The target is tRNA (guanine-N(7)-)-methyltransferase from Gammaproteobacteria.

Target sequence: MSPAVTAQDGARRAVRSFVRREGRLTRAQARALEGLWPRYGLRPEALQDLEQAFGRPGPVTLEIGFGSGDALVALARRHPERRYLGIEVYRPGIGRVLQRLAAEGIENVRLLEGDATELLPWLPAGVLDEILIFFPDPWPKKRHHKRRLIQPAFVVELVRVLRPGGRLHLATDWEDYALHMLEVLERAEGLENLAGPGCFATRPASRPETRFERRGRARGHRVWDLRYGRVEARRPQPQPPM

Starting minibinder sequence: MKLSLDEVNRKQGEEYASRIRELVEEGKIEQAKIYLEVYANLAKAFSELESGKKMAEVYKELEEEIKRR

Folding the sequences together gives this model.
């Protein structure tokens, strides 16, 4: 009988190959993460005072999961008077964005590396003017739906960090996830659907088109946009005395 | 005067705990579970702070209150 050690060696090699691909950086990306991070990167503690973190006041837009940075960079360049905060877990994507920011002379962007569900608690209530979540991983298999970013508890935190009157904008090209997002957001306390209750929004001109989105459109894929405004949650009033 | 991060988290934790207990009293158990998850996330995010350690203890009380319904 062959020992079980041989099977474990095979499984270990498969796991290392997968991890290596996820964690591999080009040499240029590694240099950007080492050399450019002090200019653009933040530690979570800096989220307690965004004016100090950016060195100036102004409206703050957060993009969660900025990927290659197509939207983040385009928006920051288009609106130099605004401040853009990006959260991403994928180090090669962060490296690419750092290179683009430096090459294009963009100064109104700050980045965090990490899981948004763990980082949002560091933000005070009401400090963000806008949150963008474009094309989050849809986890199409039902057994993976718990991995989806858009869940009721996460939305509670999105509402907390948005100022009253702030905006939340999501986009996805996965119909099942779009319907899930709609269900979660329609039930959320403190949000008003800007397209009307239960409706998806038309694509606003302000959302930059990404390479990913262009490829999907060429194949006939639809994109669903969801846009919500932060309102004050209504609380039951005490009934008058009898 | 600026509140420390620990004081800010303590106040937020107290507000969420109060909301959870209110929802349990109203019989809104599924909504209470949502806020309990938020509470747990705050406790985890600030596990190095005294407020986060306190929240980890209180979490067990809140979870038990929900389960009794």
């Amino acid at each position: 009988m062959s020992p079980a050690v041989t099977a474990q060696d095979g499984a270990r090699r498969a796991v290392r190959s997968f991890v290596r691909r996820e964690g591999r950086l080009t040499r240029a990306q590694a240099r950007a993460l080492e050399g450019l991070w002090p200019r653009y990167g933040l530690r979570p503690e800096a989220l307690q005072d965004l004016e100090q973190a950016f060195g100036r006041p102004g409206p703050v837009t957060l993009e969660i999961g900025f990927g290659s940075g197509d939207a983040l960079v385009a928006l920051a360049r288009r609106h130099p008077e605004r401040r853009y905060l990006g959260i991403e877990v994928y180090r090669p994507g962060i490296g690419r964005v750092l290179q683009r920011l430096a090459a294009e002379g963009i100064e109104n962007v700050r980045l965090l590396e990490g899981d948004a569900t763990e980082l949002l608690p560091w933000l005070p209530a009401g400090v963000l003017d806008e949150i963008l979540i474009f094309f989050p991983d849809p986890w199409p298999k039902k057994r993976h739906h718990k991995r989806r970013l858009i869940q009721p508890a996460f939305v509670v935190e999105l509402v907390r960090v948005l100022r009253p009157g702030g905006r939340l904008h999501l986009a996805t090209d996965w119909e099942d996830y779009a319907l899930h997002m709609l269900e979660v957001l329609e039930r959320a306390e403190g949000l008003e659907n800007l397209a009307g209750p239960g409706c998806f929004a038309t694509r606003p001109a302000s959302r930059p088109e990404t390479r990913f989105e262009r490829r999907g459109r060429a194949r006939g894929h639809r994109v669903w946009d969801l846009r919500y405004g932060r309102v004050e949650a209504r609380r039951p009033q005490p009934q008058p005395p009898m | 005067m600026k509140l420390s991060l620990d004081e800010v988290n303590r106040k937020q934790g107290e507000e969420y705990a109060s909301r959870i207990r209110e929802l349990v009293e109203e019989g809104k158990i599924e909504q209470a579970k949502i806020y309990l998850e938020v509470y747990a996330n705050l406790a985890k995010a600030f596990s190095e702070l005294e407020s986060g350690k306190k929240m980890a203890e209180v979490y067990k009380e809140l979870e038990e209150e929900i389960k009794r319904r």

All structures and changes in binding described here are computed predictions, not measurements.

## Y35R

The first candidate, Y35R, ranks lower than the starting design, which remains the parent. In helix 2 of the binder, Y35 rests against target V156 and hydrogen-bonds to E189. Arginine forms a salt bridge with E189 but loses V156, and the binder shifts. The charge pair apparently does not compensate for the lost ring contact.

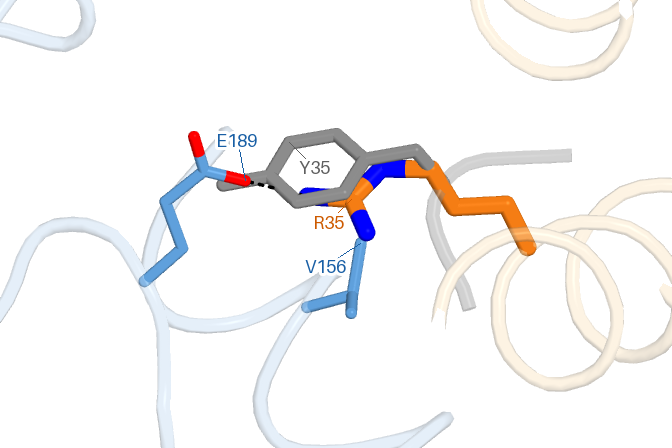
Y35R beside target V156 and E189, with the old side chain in gray, the new one in orange and target residues in blue. These views use one predicted model apiece and draw its polar contacts as dashes; the discussion ignores those that don't recur across predictions.

## Q12M/I34F

Q12M/I34F ranks far lower and is discarded. In the parent, Q12 in helix 1 hydrogen-bonds to target R160, and I34 in helix 2 lies against target P152 and A153. The candidate cannot be placed reliably on the target. Loss of a polar group or crowding by the larger ring could be responsible.

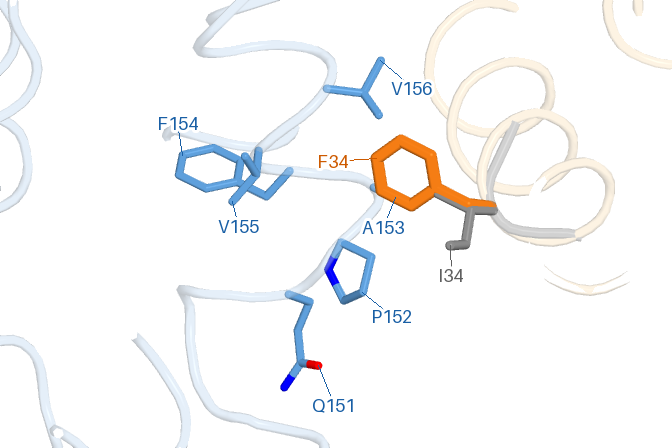
I34F overlaid on the parent's pose, near target P152, A153 and V156.

## Q12R/K44R

With Q12R/K44R, the modelled interface improves greatly, and this candidate becomes the parent. The binder repositions, and its residue 12 trades the hydrogen bond to target R160 for one to the backbone of target P121. Arginine's reach and multiple hydrogen-bond donors may outweigh the nearby positive charge of R160. Residue 44 in helix 2 has no persistent contact before or after, although this candidate alone cannot separate the two replacements.

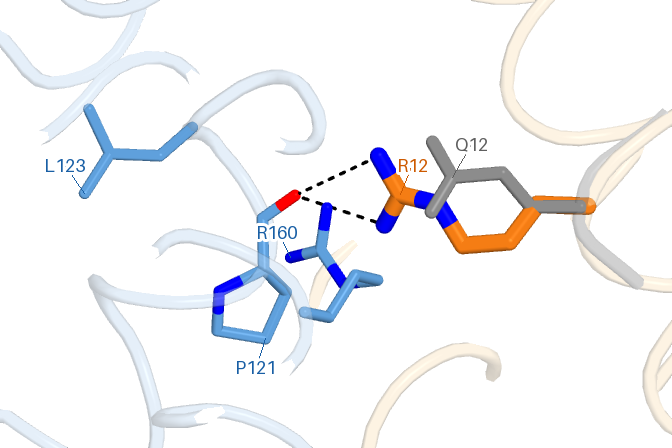
Q12R near target P121, L123 and R160, with the earlier binder overlaid on the new pose.

## R19K

R19K is predicted to be harmless, and the parent is retained. R19 in helix 1 lies against target R235 despite their like charges, whereas lysine only grazes target E189. The pose changes and binder E22 loses its salt bridge with R235, so these contacts seem dispensable.

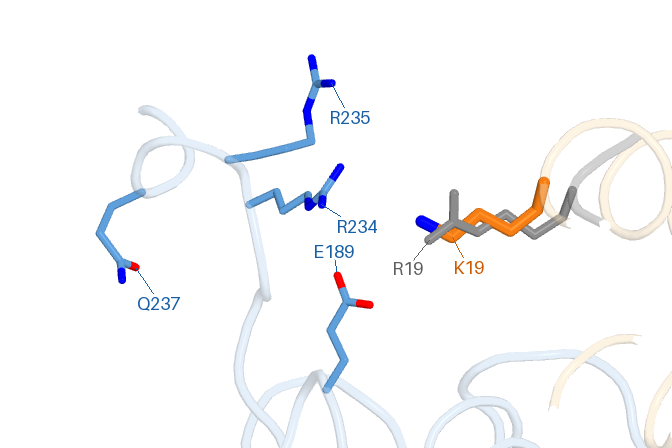
R19K near target E189, R234, R235 and Q237.

## R19N/F46Y

The modelled interface deteriorates sharply with R19N/F46Y, which is dropped. Asparagine still touches target R235. F46 in helix 2 covers target P121 and W122, but tyrosine keeps only W122, and in the shifted pose binder I34 loses target A153. A new salt bridge from binder E26 to R235 does not rescue the candidate. The added hydroxyl may fit the nonpolar patch poorly, but neither replacement is tested alone.

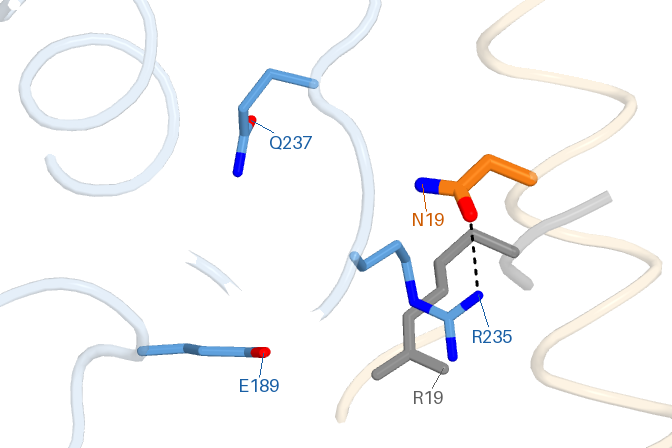
R19N near target E189, R235 and Q237.

## E63D

E63D leaves the ranking essentially unchanged and is not kept. The pose moves, but neither acidic side chain at this helix 3 position engages the target consistently.

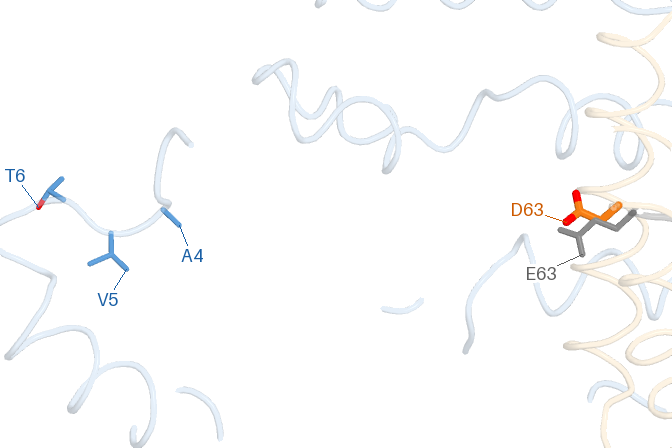
E63D with target A4, V5 and T6.

## R12M

R12M is expected to reduce affinity, so binder R12 stays. Methionine cannot donate the hydrogen bond to the backbone of target P121, and it only brushes P121, R160 and P238. Removing the like-charge pairing with R160 apparently does not make up for that loss.

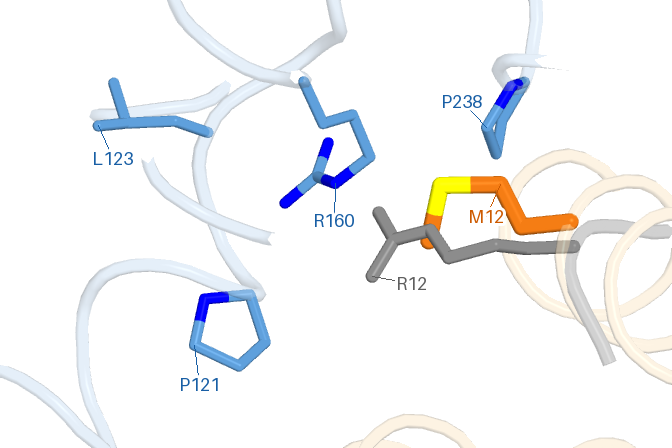
R12M among target P121, L123, R160 and P238.

## Y35H/A45F

Y35H/A45F ranks about level with the parent and is not adopted. Histidine settles against target V156, which Y35 only skims in this parent. At position 45 in helix 2, alanine touches target P121, while phenylalanine meets T117 and E118 instead. The repositioned binder gains contacts with Q48, V156 and E189 and loses those with R235, changes that may offset one another.

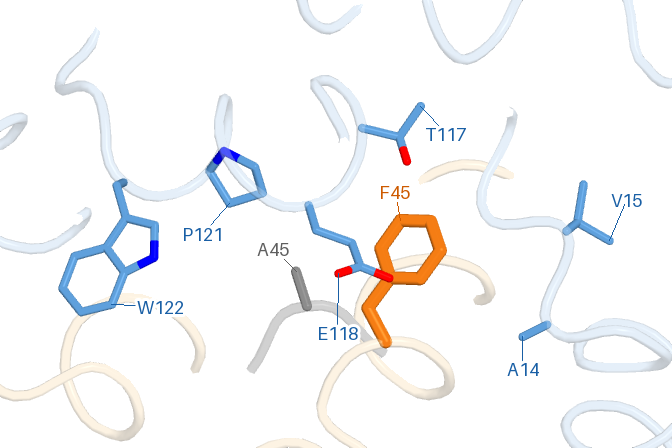
A45F near target T117, E118, P121 and W122.

## Y16A/V38I

Y16A/V38I is predicted to be very harmful and is rejected. In the parent, Y16 in helix 1 hydrogen-bonds to target E157, and V38 in helix 2 sits against target A153 and V156. No dependable binding mode emerges for the candidate. Alanine removes the hydrogen bond and isoleucine may overfill a close fit, but their effects cannot be separated.

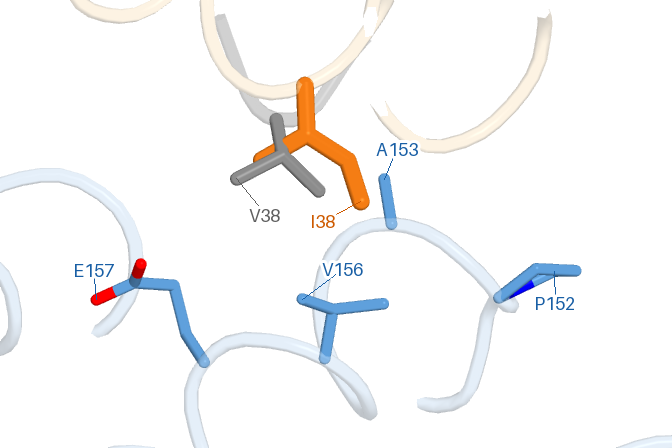
V38I near target P152, A153, V156 and E157.

## A56S

A56S makes no appreciable difference to the ranking, and the parent stands. Although the pose shifts, neither alanine nor serine at this helix 3 position makes a lasting contact, leaving the new hydroxyl without a target partner.

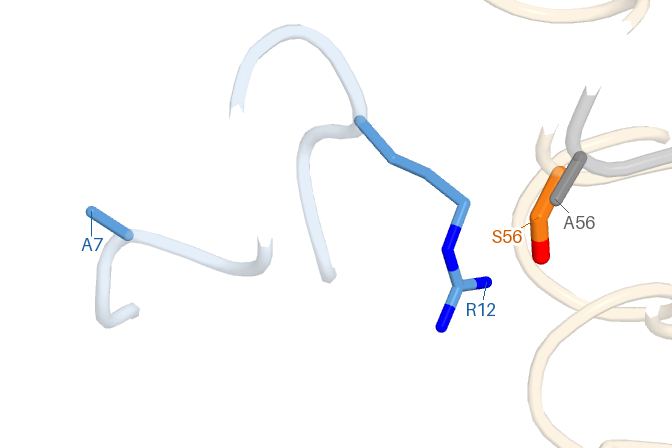
A56S with target A7 and R12.

## A43M

A43M is predicted to be neutral and is not carried forward. Neither side chain at this helix 2 position holds a contact with the target. As the pose adjusts, binder R12 gains a salt bridge with target E157, while binder R19 and E22 lose contacts with target R235.

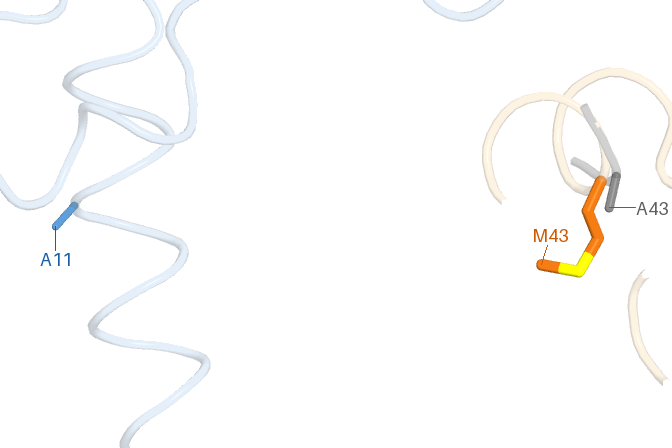
A43M beside target A11.

## L42E/A43I

L42E/A43I ranks lower, leaving the parent in place. L42 in helix 2 lies against target P121. Glutamate keeps that contact but brings a negative charge close to target E157, and binder E22 loses its salt bridge with R235. Residue 43 still has no stable contact. Repulsion from E157 is a plausible cause, though an effect of A43I is not excluded.

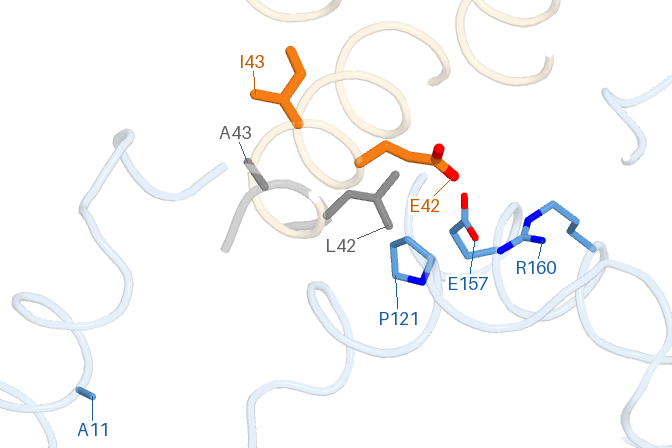
L42E/A43I near target A11, P121, E157 and R160.

## L42M

L42M is expected to enhance affinity and becomes the new parent. Methionine touches target P121 more lightly than leucine does, so the benefit is probably indirect. In the shifted pose, binder R12 forms a salt bridge with target E157, and the backbone of binder A45 hydrogen-bonds to target W122. Binder R19 moves from target R235 to P238, and the E22 salt bridge with R235 disappears. A flexible, uncharged side chain may let the helices seat better without repelling E157.

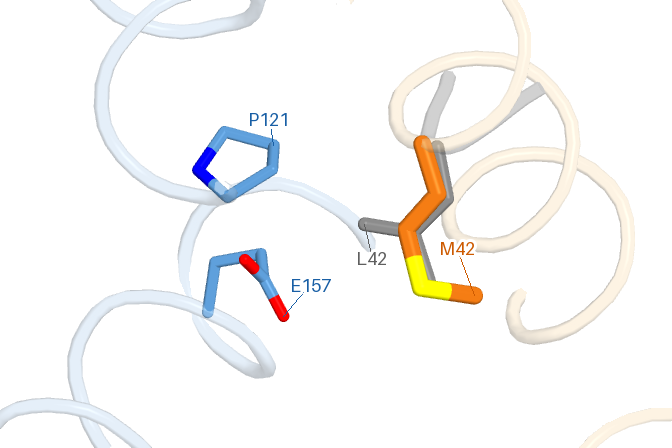
L42M near target P121 and E157.

## E26K

The charge reversal E26K is predicted to be harmless, but is not retained. Neither residue at this helix 1 position maintains a target contact. Binder R19 loses touch with target P238 at no evident cost.

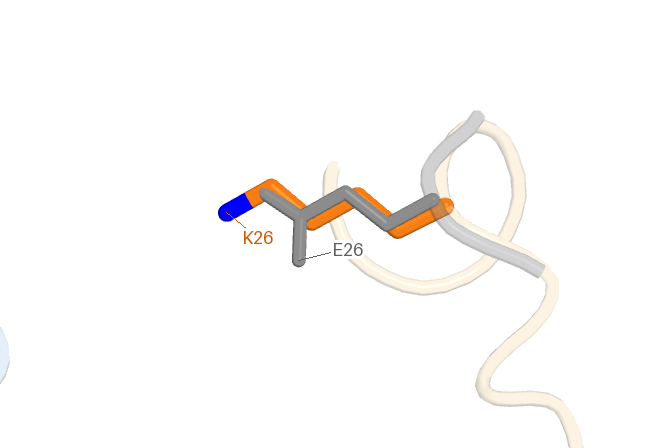
E26K, with no target residue close enough to be drawn.

## R12Q

R12Q, which restores the starting residue, ranks far lower and is rejected. Binder R12 hydrogen-bonds to the backbone of target P121, pairs with E157 and lies against R160. The shorter, neutral glutamine makes only glancing contacts with R160 and target residues 238–240. The binder shifts, and its A45 loses the backbone hydrogen bond to target W122. Because binder R44 is still present, this result supports Q12R as the main source of the earlier gain from Q12R/K44R.

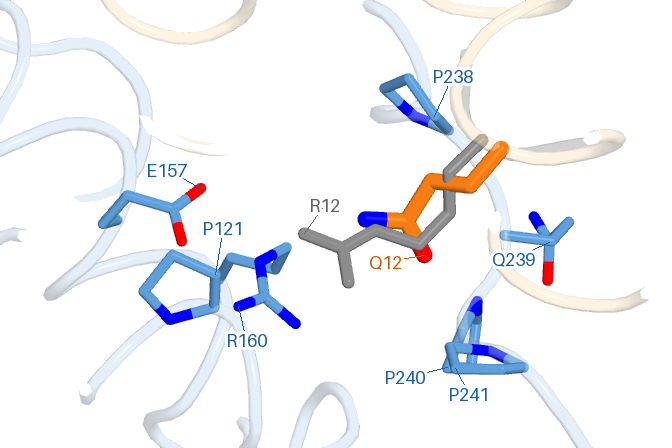
R12Q near target P121, E157, R160 and P238 through P241.

## R19K with M42 present

In the current parent, R19K again ranks about the same, and arginine is kept. R19 rests on target P238, whereas lysine finds no regular partner. This contact appears to contribute little.

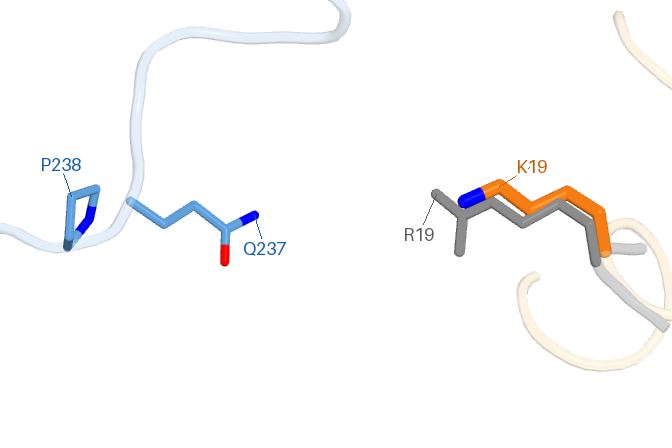
R19K near target Q237 and P238.

## L5I

With L5I, the modelled interface neither improves nor deteriorates noticeably, so the parent is unchanged. Despite a shift in pose, isoleucine in helix 1 meets target Q48 and W122 just as leucine does. Either branched nonpolar side chain seems to suit the site.

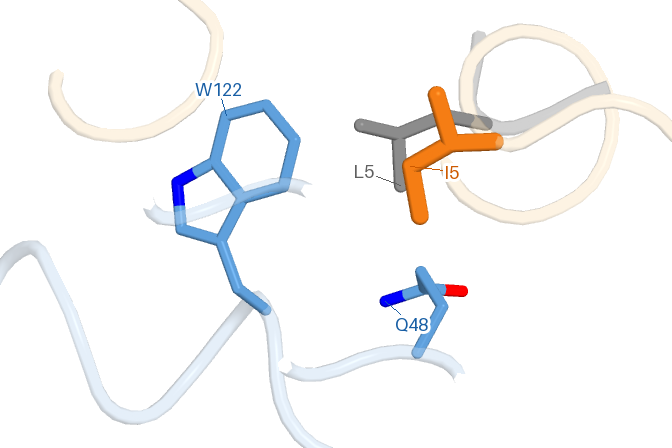
L5I against target Q48 and W122.

## E37S

E37S is predicted to be harmful and is not kept. E37 in helix 2 lies against target A153, which serine scarcely reaches. Glutamate makes no salt bridge here, so its value may lie in its length or its greater tendency to form a helix.

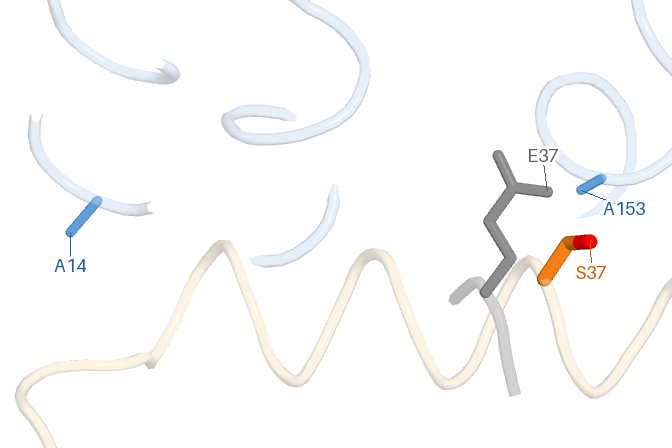
E37S near target A14 and A153.

## Final design and target preferences

The best design carries Q12R/L42M/K44R, ranks far higher than the start and has a confidently predicted interface.

Final sequence: MKLSLDEVNRKRGEEYASRIRELVEEGKIEQAKIYLEVYANMARAFSELESGKKMAEVYKELEEEIKRR

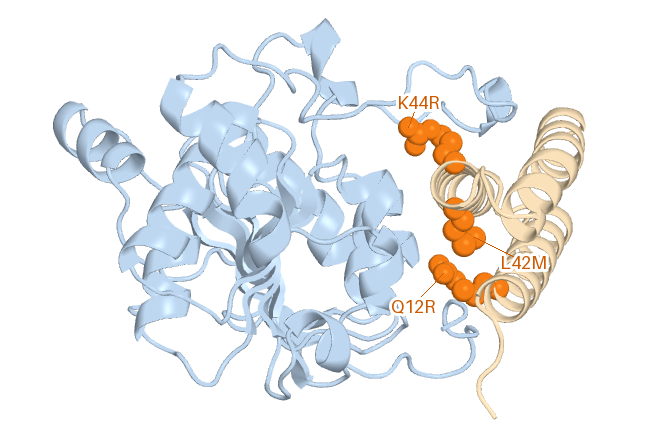
The final complex, with the target in pale blue, the binder in pale orange and the side chains that differ from the start as orange spheres.

The predictions most clearly favor arginine at binder position 12, where it reaches both the backbone of target P121 and the carboxylate of E157. Methionine and glutamine each rank lower there. At binder position 42 they favor methionine over leucine, and an acidic residue so near E157 is probably best avoided.

Much of the remaining modelled interface is close packing. Binder L5, A45 and F46 cover the target surface around P121 and W122, with isoleucine tolerated at position 5. Binder I34, E37 and V38 cover P152, A153, V156 and E157, and position 37 prefers glutamate to serine. In the final model, binder R44 also forms a salt bridge with target E118, and binder A40, A56 and Y59 touch the target's N-terminal region, although the value of these contacts is not established. Single replacements at binder positions 26, 43, 56 and 63 change little, as does lysine at 19.

The predictions argue against arginine at binder position 35 and, more strongly, against Q12M/I34F, R19N/F46Y and Y16A/V38I. Each of those pairs alters a nonpolar contact together with a polar side chain, so the cautious choice is to keep binder Y16, I34, V38 and F46, along with a long basic residue at 19.